# Fitting a minibinder to an archaeal DUF371 protein

An arginine on a surface loop of our target, an archaeal DUF371 domain-containing protein, meets both helices that the binder presents to it. Elsewhere in the site lie more arginines, a cluster of acidic side chains and a loop bearing a phenylalanine. The binder is a 72-residue minibinder.

Target sequence: MKEEVVARGHPNVRATHRTTLEVTKEKDLTPRGDCIIGVRADKSLKDFNDEIKDWLRKGMPVLIEVLLPDYGLKDFLKAYGSPKLTFKHETDIVIRKSEFVCDRTLAIKSSKSARDIDREIVELLKDPKTELLLIVKPLKK

Starting binder: PSEDEKFLEKLEEELRELRTKAAMFIEVLQEYRNASSSGDEEKSAKLFRELKRIAMDILDYIHEIEQLLRQR

Structure prediction before any mutation:
């Protein structure tokens, strides 16, 4: 059981945000979007499969992988769902270190934000051709 | 550091982040006003979505501040 989101890099990926991490379906990114690590995503929260939505809505833990398949590079973070998750947002997927939930929120109490992602991964994500996989799976035990 | 010092440091950190986002909101709002007055609908729409993102960051920081104060 897992959900996979495919996205791309962008020259303005900085990944310096101290408390959040974001992947978005939008194609544009300015340097102000310092939480965004991937653009042109193929899915948003509304597109997540029911098994993962149900798991997250129970407040259960997930392992989230940030994978660059062309380079064999990965990073991992642990986070939690919440009964407050809506899965209605059409473009943005946000992972938060805090417990704040809005329509953009996928997961809370994350072990990492954008600034915590491996800097080698971040540099490669400045290339718009770089493929990013965001993989969300139940963390059992 | 004492528990009081840790609390105050965390509160100050959240307030500094909030201040930074509020300043950014003001900058983007001015850009939005300029794009709107020039009739650039595509740019206006993009800037408005950016305002919404910043607003959610602001709410996140306010939520954290409120949680910190409630615990005392």
């Amino acid at each position: 059981m897992k959900e996979e989101v495919v996205a791309r890099g962008h020259p303005n990926v900085r990944a310096t945000h101290r408390t959040t991490l974001e992947v978005t379906k939008e194609k544009d990114l300015t340097p102000r979007g310092d939480c965004i690590i991937g653009v042109r995503a193929d899915k948003s929260l509304k597109d997540f499969n029911d098994e993962i939505k149900d798991w997250l809505r129970k407040g259960m833990p997930v392992l989230i992988e940030v994978l660059l398949p062309d380079y064999g590079l990965k990073d991992f973070l642990k986070a939690y769902g919440s009964p407050k998750l809506t899965f209605k947002h059409e473009t943005d997927i946000v992972i938060r270190k805090s417990e704040f939930v809005c329509d953009r929120t996928l997961a809370i109490k994350s072990s990492k934000s954008a600034r915590d992602i491996d800097r080698e991964i971040v540099e490669l994500l400045k290339d718009p051709k770089t493929e990013l996989l965001l993989i969300v799976k139940p963390l059992k035990k | 550091p004492s528990e009081d010092e840790k609390f105050l440091e965390k509160l100050e950190e959240e307030l500094r982040e909030l201040r930074t986002k509020a300043a950014m909101f003001i900058e983007v709002l001015q850009e939005y006003r300029n794009a709107s007055s020039s009739g650039d609908e595509e740019k206006s729409a993009k800037l408005f979505r950016e305002l919404k993102r910043i607003a959610m960051d602001i709410l996140d920081y306010i939520h954290e501040i409120e949680q910190l104060l409630r615990q005392r």

None of these binders has been made or tested, so every structure and outcome is computed.

At the start, binder helix 1 runs past target R18, R32 and D34. Helix 2 stretches from target D28 and R32, across the acidic cluster of E22, E26 and D92, to the loop holding F100. Each round edits the parent, the best design so far, and is judged against it.

## Round 1

Could E50→D/L59→F boost binding to the target?

Prediction: No, it likely reduces binding sharply.

In the parent, binder E50 on helix 2 forms a salt bridge with target R32 and hydrogen bonds to T30, while binder L59 rests against target F100. Aspartate shortens the first side chain and phenylalanine enlarges the second. The variant cannot be placed on the target with confidence, so contacts cannot tell us which edit is responsible.

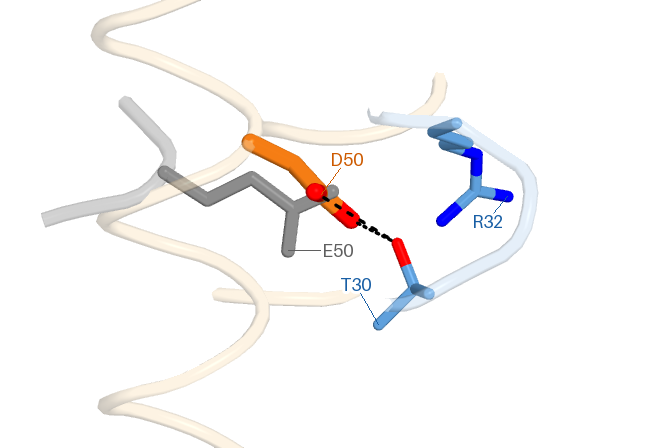
E50→D beside target T30 and R32, with the old side chain gray, the new one orange and target residues blue. Dashes in these pictures mark polar contacts in a single prediction; the discussion ignores those that don't recur across predictions.

## Round 2

Is E31→F/M56→E worse at binding than the parent?

Prediction: No, it is about equivalent.

On helix 1, binder F31 trades a salt bridge with target R32 for packing. On helix 2, binder E56 keeps methionine's contact with target C102 and adds a salt bridge to R104. Binder R53, meanwhile, loses its bridge to target E22. Gains and losses may cancel, and the parent stays.

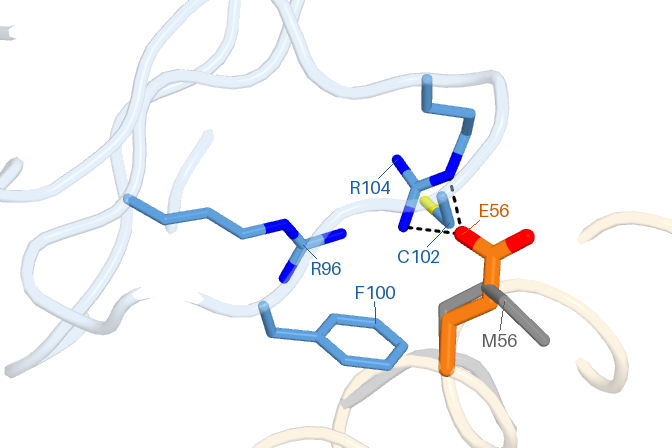
M56→E with target R96, F100, C102 and R104.

## Round 3

Does E50→M/E64→K enhance affinity, reduce it or leave it alone?

Prediction: Strongly affinity-reducing.

Binder M50 still lies against target R32, but has no charge to pair with it and drops the hydrogen bond to T30. Farther along helix 2, K64 gives up glutamate's contact with target S98. The missing polar bonds at position 50 are a plausible cause, though both edits remove something.

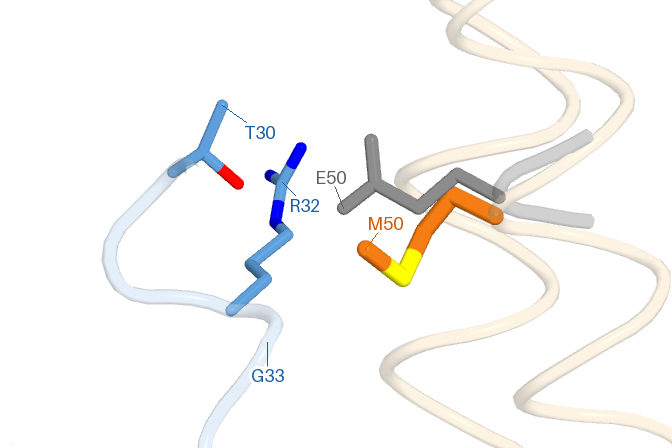
E50→M with target T30, R32 and G33.

## Round 4

Could E14→N/M56→D strengthen binding?

Prediction: Yes, it likely boosts binding.

Binder D56 exchanges methionine's packing on target C102 for salt bridges with both R96 and R104. The glutamate of round 2 bridged only to R104, so the shorter acid seems better placed for this pair. Binder position 14, on helix 1, has no lasting target contact before or after, although neighboring E13 now pairs with target R18. D56 is the likelier contributor, but it is not tested alone. Both edits carry forward into the new parent.

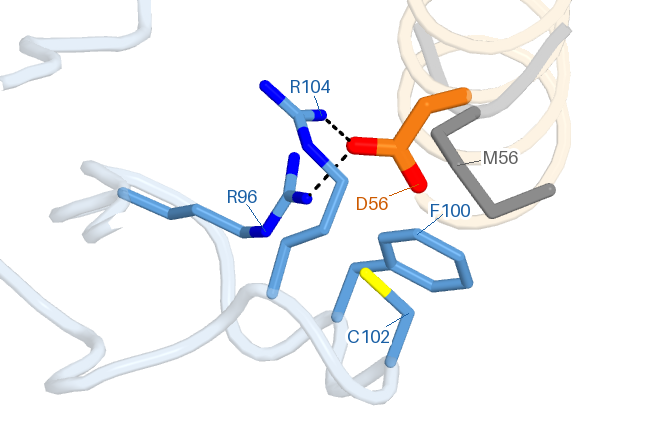
M56→D among target R96, F100, C102 and R104.

## Round 5

Does E13→L/M24→W bind less well than the parent?

Prediction: Yes, it is worse.

Both edits are on helix 1. Binder L13 only grazes target R18, where glutamate made a salt bridge. Binder W24 keeps methionine's packing on target R32 and extends to D34. The added bulk may be poor compensation for a lost charge pair on such a polar surface.

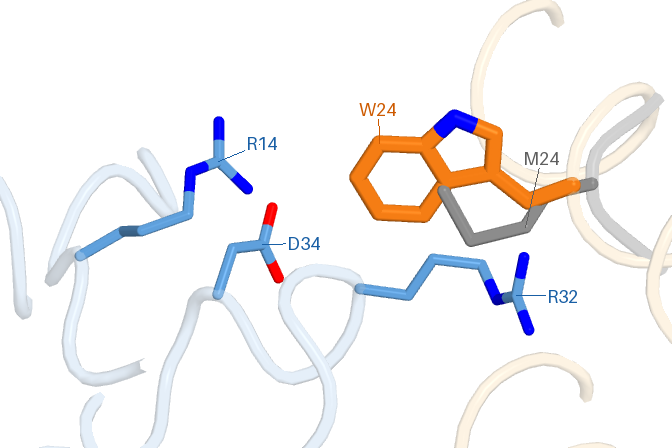
M24→W with target R14, R32 and D34.

## Round 6

Is E17→H/D56→Q affinity-enhancing, affinity-reducing or neutral?

Prediction: Affinity-reducing, by a wide margin.

Histidine at binder position 17, on helix 1, replaces a salt bridge to target R18 with a hydrogen bond. Binder Q56 hydrogen bonds to target D103 and R104 and touches C102, but aspartate's bridges to R96 and R104 are gone. Binder E50 and D57 also lose hydrogen bonds. Neutral polar groups appear to be weak substitutes for acids beside these arginines.

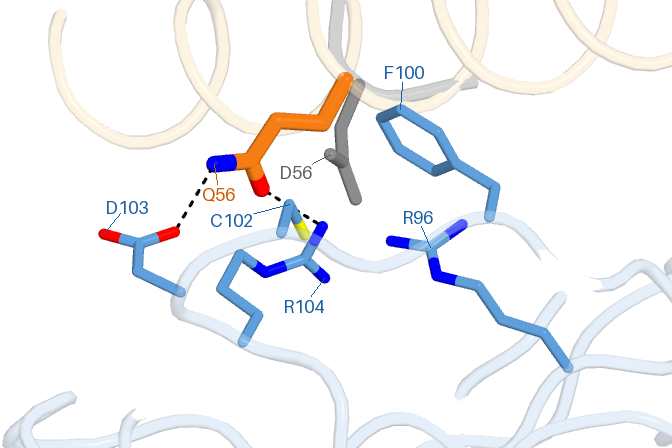
D56→Q with target R96, F100, C102, D103 and R104.

## Round 7

Might E17→Q/L47→Q improve binding?

Prediction: No, it likely weakens binding.

Binder Q17 has nearly the shape of glutamate and still packs against target R18, but cannot form the salt bridge. On helix 2, Q47 loses leucine's faint contact with target R32. Unedited positions suffer too: binder E50 loses its bonds to target T30 and R32, and D56 its bridge to R96. The cost may therefore be spread across the interface.

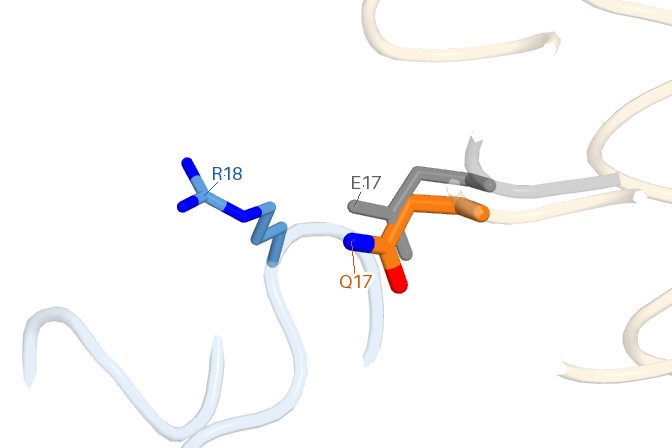
E17→Q beside target R18.

## Round 8

Is E50→D/R53→A a weaker binder than the parent?

Prediction: Yes, it is far weaker.

Binder R53 is the hub of helix 2. It forms salt bridges with target E22, E26 and D92, hydrogen bonds to T24 and packs against I36. Alanine keeps none of this and just brushes target R104. Binder D50 retains its charge but hardly reaches target R32, suggesting that length matters here as well.

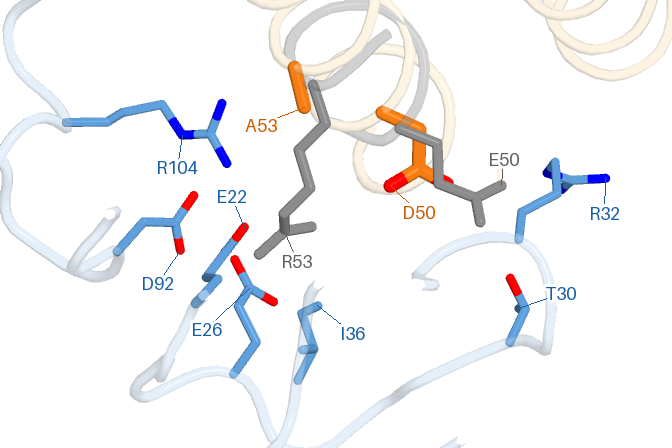
R53→A and E50→D with target E22, E26, T30, R32, I36, D92 and R104.

## Round 9

How does E50→Q/R53→N classify: enhancing, reducing or neutral?

Prediction: Affinity-reducing.

Binder Q50 loses the bond to target T30 and keeps only a glancing contact with R32. Binder N53 leaves the acidic cluster and hydrogen bonds to target R104 instead. That bond, or a new bridge from binder E27 to target R32, might explain why the drop is milder than in round 8.

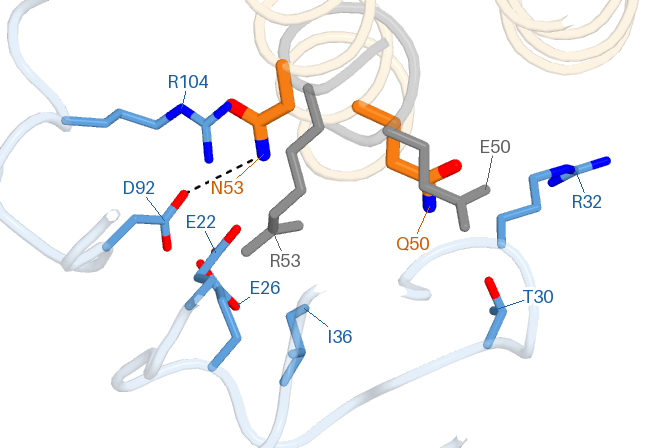
R53→N and E50→Q with target E22, E26, T30, R32, I36, D92 and R104.

## Round 10

Could E13→Q/E50→R tighten binding?

Prediction: No, it likely weakens binding greatly.

Binder R50 puts a positive charge against target R32, replacing an attraction with a probable repulsion, and the bond to T30 disappears. Binder Q13 loses the salt bridge to target R18. Binder E27 picks up a bridge to R32, but this is evidently not enough.

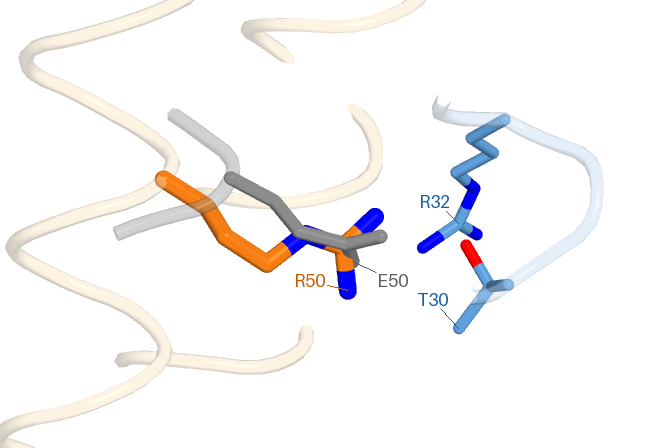
E50→R beside target T30 and R32.

## Round 11

Does E50→P/R53→T fall short of the parent in binding?

Prediction: Yes, it is much worse.

Binder P50 has no lasting contact with the target, and proline may also distort helix 2. Binder T53 is short and uncharged, and rests on target R104 without engaging the acids. Binder R49 gains a bridge to target D92, a partial stand-in at best for the network around R53.

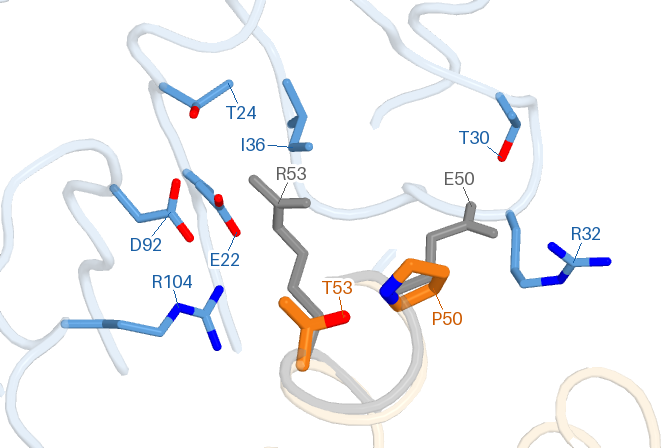
R53→T and E50→P with target E22, T24, T30, R32, I36, D92 and R104.

## Round 12

Will E13→M/E50→R raise affinity, lower it or have no effect?

Prediction: Strongly affinity-reducing.

Binder M13 packs against target R18 without glutamate's charge pairing. This time binder R50 is clear of target R32 and only skims T30. The outcome matches round 10 without the close approach of like charges, so losing the glutamates' bonds may be damaging enough by itself.

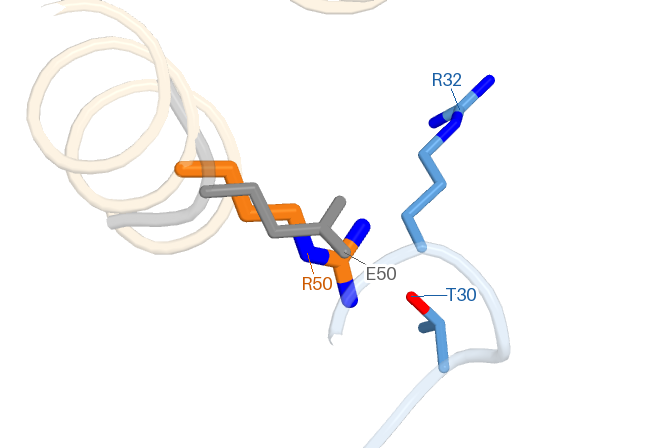
E50→R with target T30 and R32.

## Round 13

Could R53→N/D56→N give binding a lift?

Prediction: No, it likely cuts binding steeply.

These edits neutralize two binder positions about a helical turn apart. N53 abandons the target's acidic cluster for packing on R104. N56 touches target C102 but bridges to neither R96 nor R104. Asparagine closely matches aspartate in size, so the lost contacts at position 56 probably reflect the missing charge.

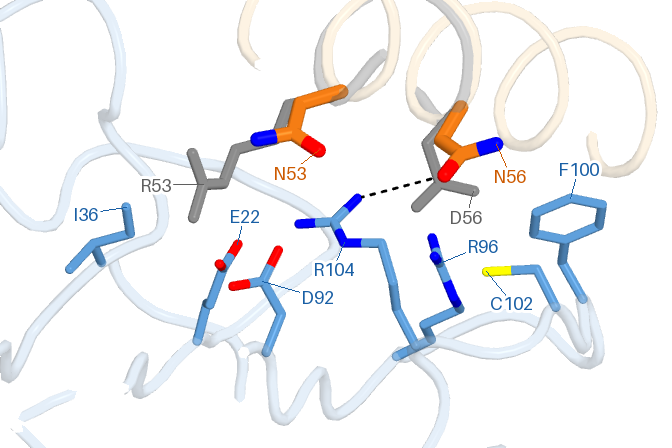
R53→N and D56→N with target E22, I36, D92, R96, F100, C102 and R104.

## Round 14

Is E17→D/H63→W worse at binding than the parent?

Prediction: No, it is better.

Binder D17 keeps the salt bridge to target R18 that histidine and glutamine both lost. On helix 2, W63 lies against target E99 and F100 as histidine did, and its larger ring may cover them more fully. New hydrogen bonds also link binder N14 to target R18 and binder Y61 to target H17. The credit cannot be divided between the edits, and both join the new parent.

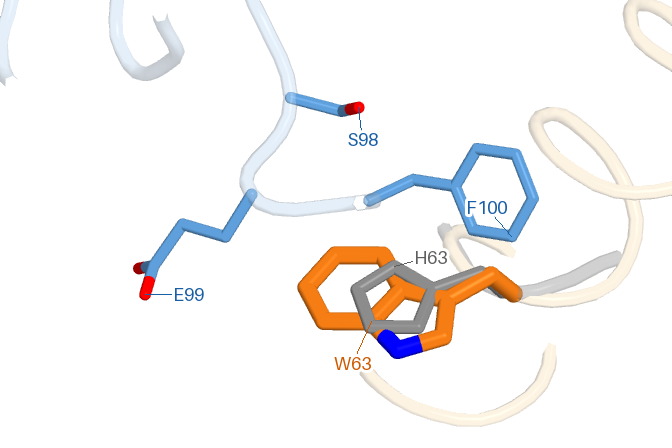
H63→W with target S98, E99 and F100.

## Round 15

Is the effect of N14→Y/E50→I on affinity positive, negative or neutral?

Prediction: Affinity-reducing, and heavily so.

Binder Y14 loses asparagine's new hydrogen bond to target R18, and I50 loses glutamate's bonds to target T30 and R32. Neither replacement finds a stable contact. Binder R53 also drops its hydrogen bond to target T24, hinting that the disturbance spreads along helix 2.

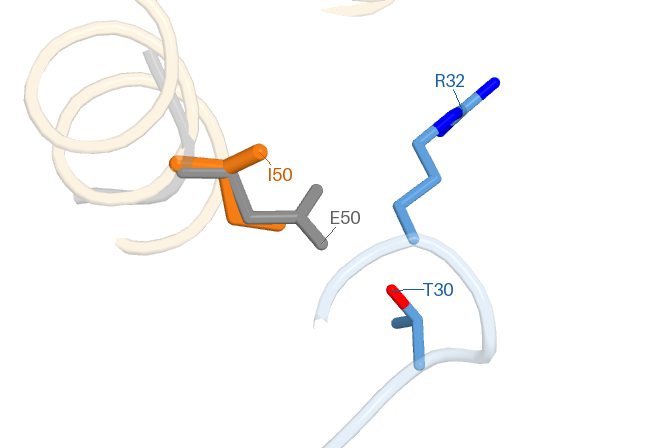
E50→I beside target T30 and R32.

## Round 16

Might D57→N/D60→P boost binding?

Prediction: No, it likely reduces binding severely.

In the parent, binder D60 forms a salt bridge with target R96, hydrogen bonds to S98 and packs against F100. Proline keeps only the packing and may kink helix 2. Binder N57 moves its hydrogen bond from target H17 to R104. It also removes a negative charge near target D34, but any relief appears to be outweighed.

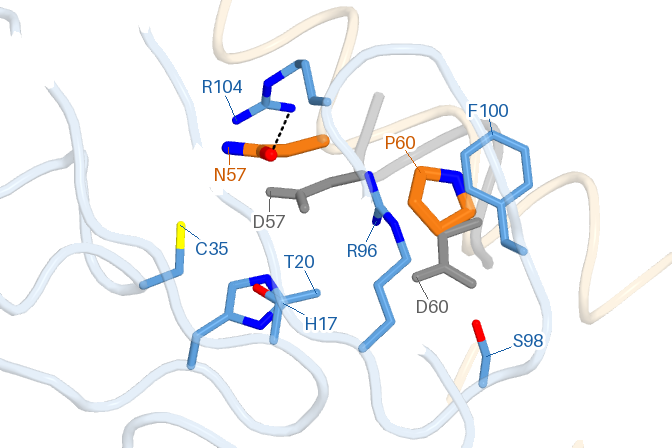
D60→P and D57→N with target H17, T20, C35, R96, S98, F100 and R104.

## Round 17

Does V28→A/E64→L bind more weakly than the parent?

Prediction: No, it is roughly equivalent.

Binder A28 on helix 1 still touches target R32, and L64 rests on target S98 as glutamate did. Neither original side chain made a salt bridge or hydrogen bond with the target, which may be why both can be swapped. The parent is retained.

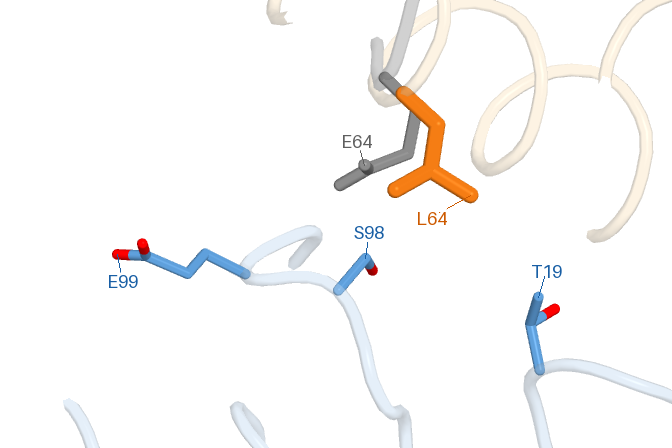
E64→L with target T19, S98 and E99.

## Round 18

Is V28→T/R53→E enhancing, reducing or neutral for affinity?

Prediction: Sharply affinity-reducing.

Binder T28 turns valine's packing on target R32 into a hydrogen bond. Binder E53, however, loses arginine's network and puts a negative charge next to target E22 and D92. Since position 28 accepted alanine, the charge reversal is the likelier cause.

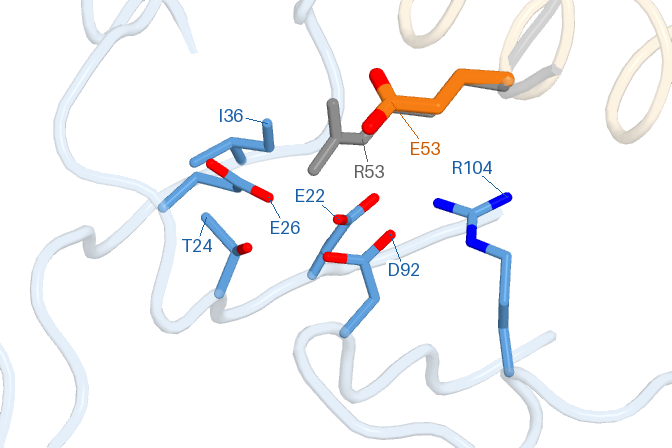
R53→E with target E22, T24, E26, I36, D92 and R104.

## The best design

The best design comes from round 14 and carries E14→N/E17→D/M56→D/H63→W. It is predicted to bind far better than the starting binder, and its interface is modelled with confidence.

Final binder: PSEDEKFLEKLEENLRDLRTKAAMFIEVLQEYRNASSSGDEEKSAKLFRELKRIADDILDYIWEIEQLLRQR

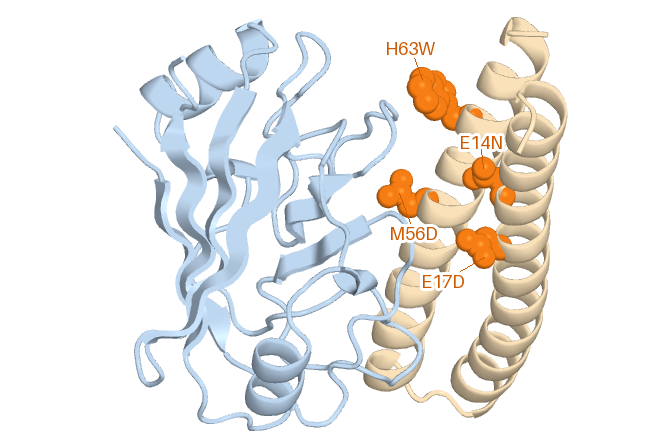
The final complex, with the target pale blue, the binder pale orange and side chains that differ from the start as orange spheres.

## What this target wants

The predictions favor matched charges along helix 2. Binder position 50 suits a glutamate, long enough to reach target T30 and R32, and position 53 suits an arginine for the E22, E26 and D92 cluster. Every variant that replaces either is predicted to bind worse, though each carries two edits. Aspartates at binder positions 56 and 60 complete the pattern, the first pairing with target R96 and R104 and the second with R96 and S98.

On helix 1, the models favor acids at positions 13 and 17 facing target R18, with N14 adding a hydrogen bond. A large aromatic fits at binder position 63, against target E99 and F100, while positions 28 and 64 look more forgiving.

The changes to avoid, by these predictions, are neutralizing or reversing the paired charges, trading them for hydrophobic bulk, and putting proline in helix 2.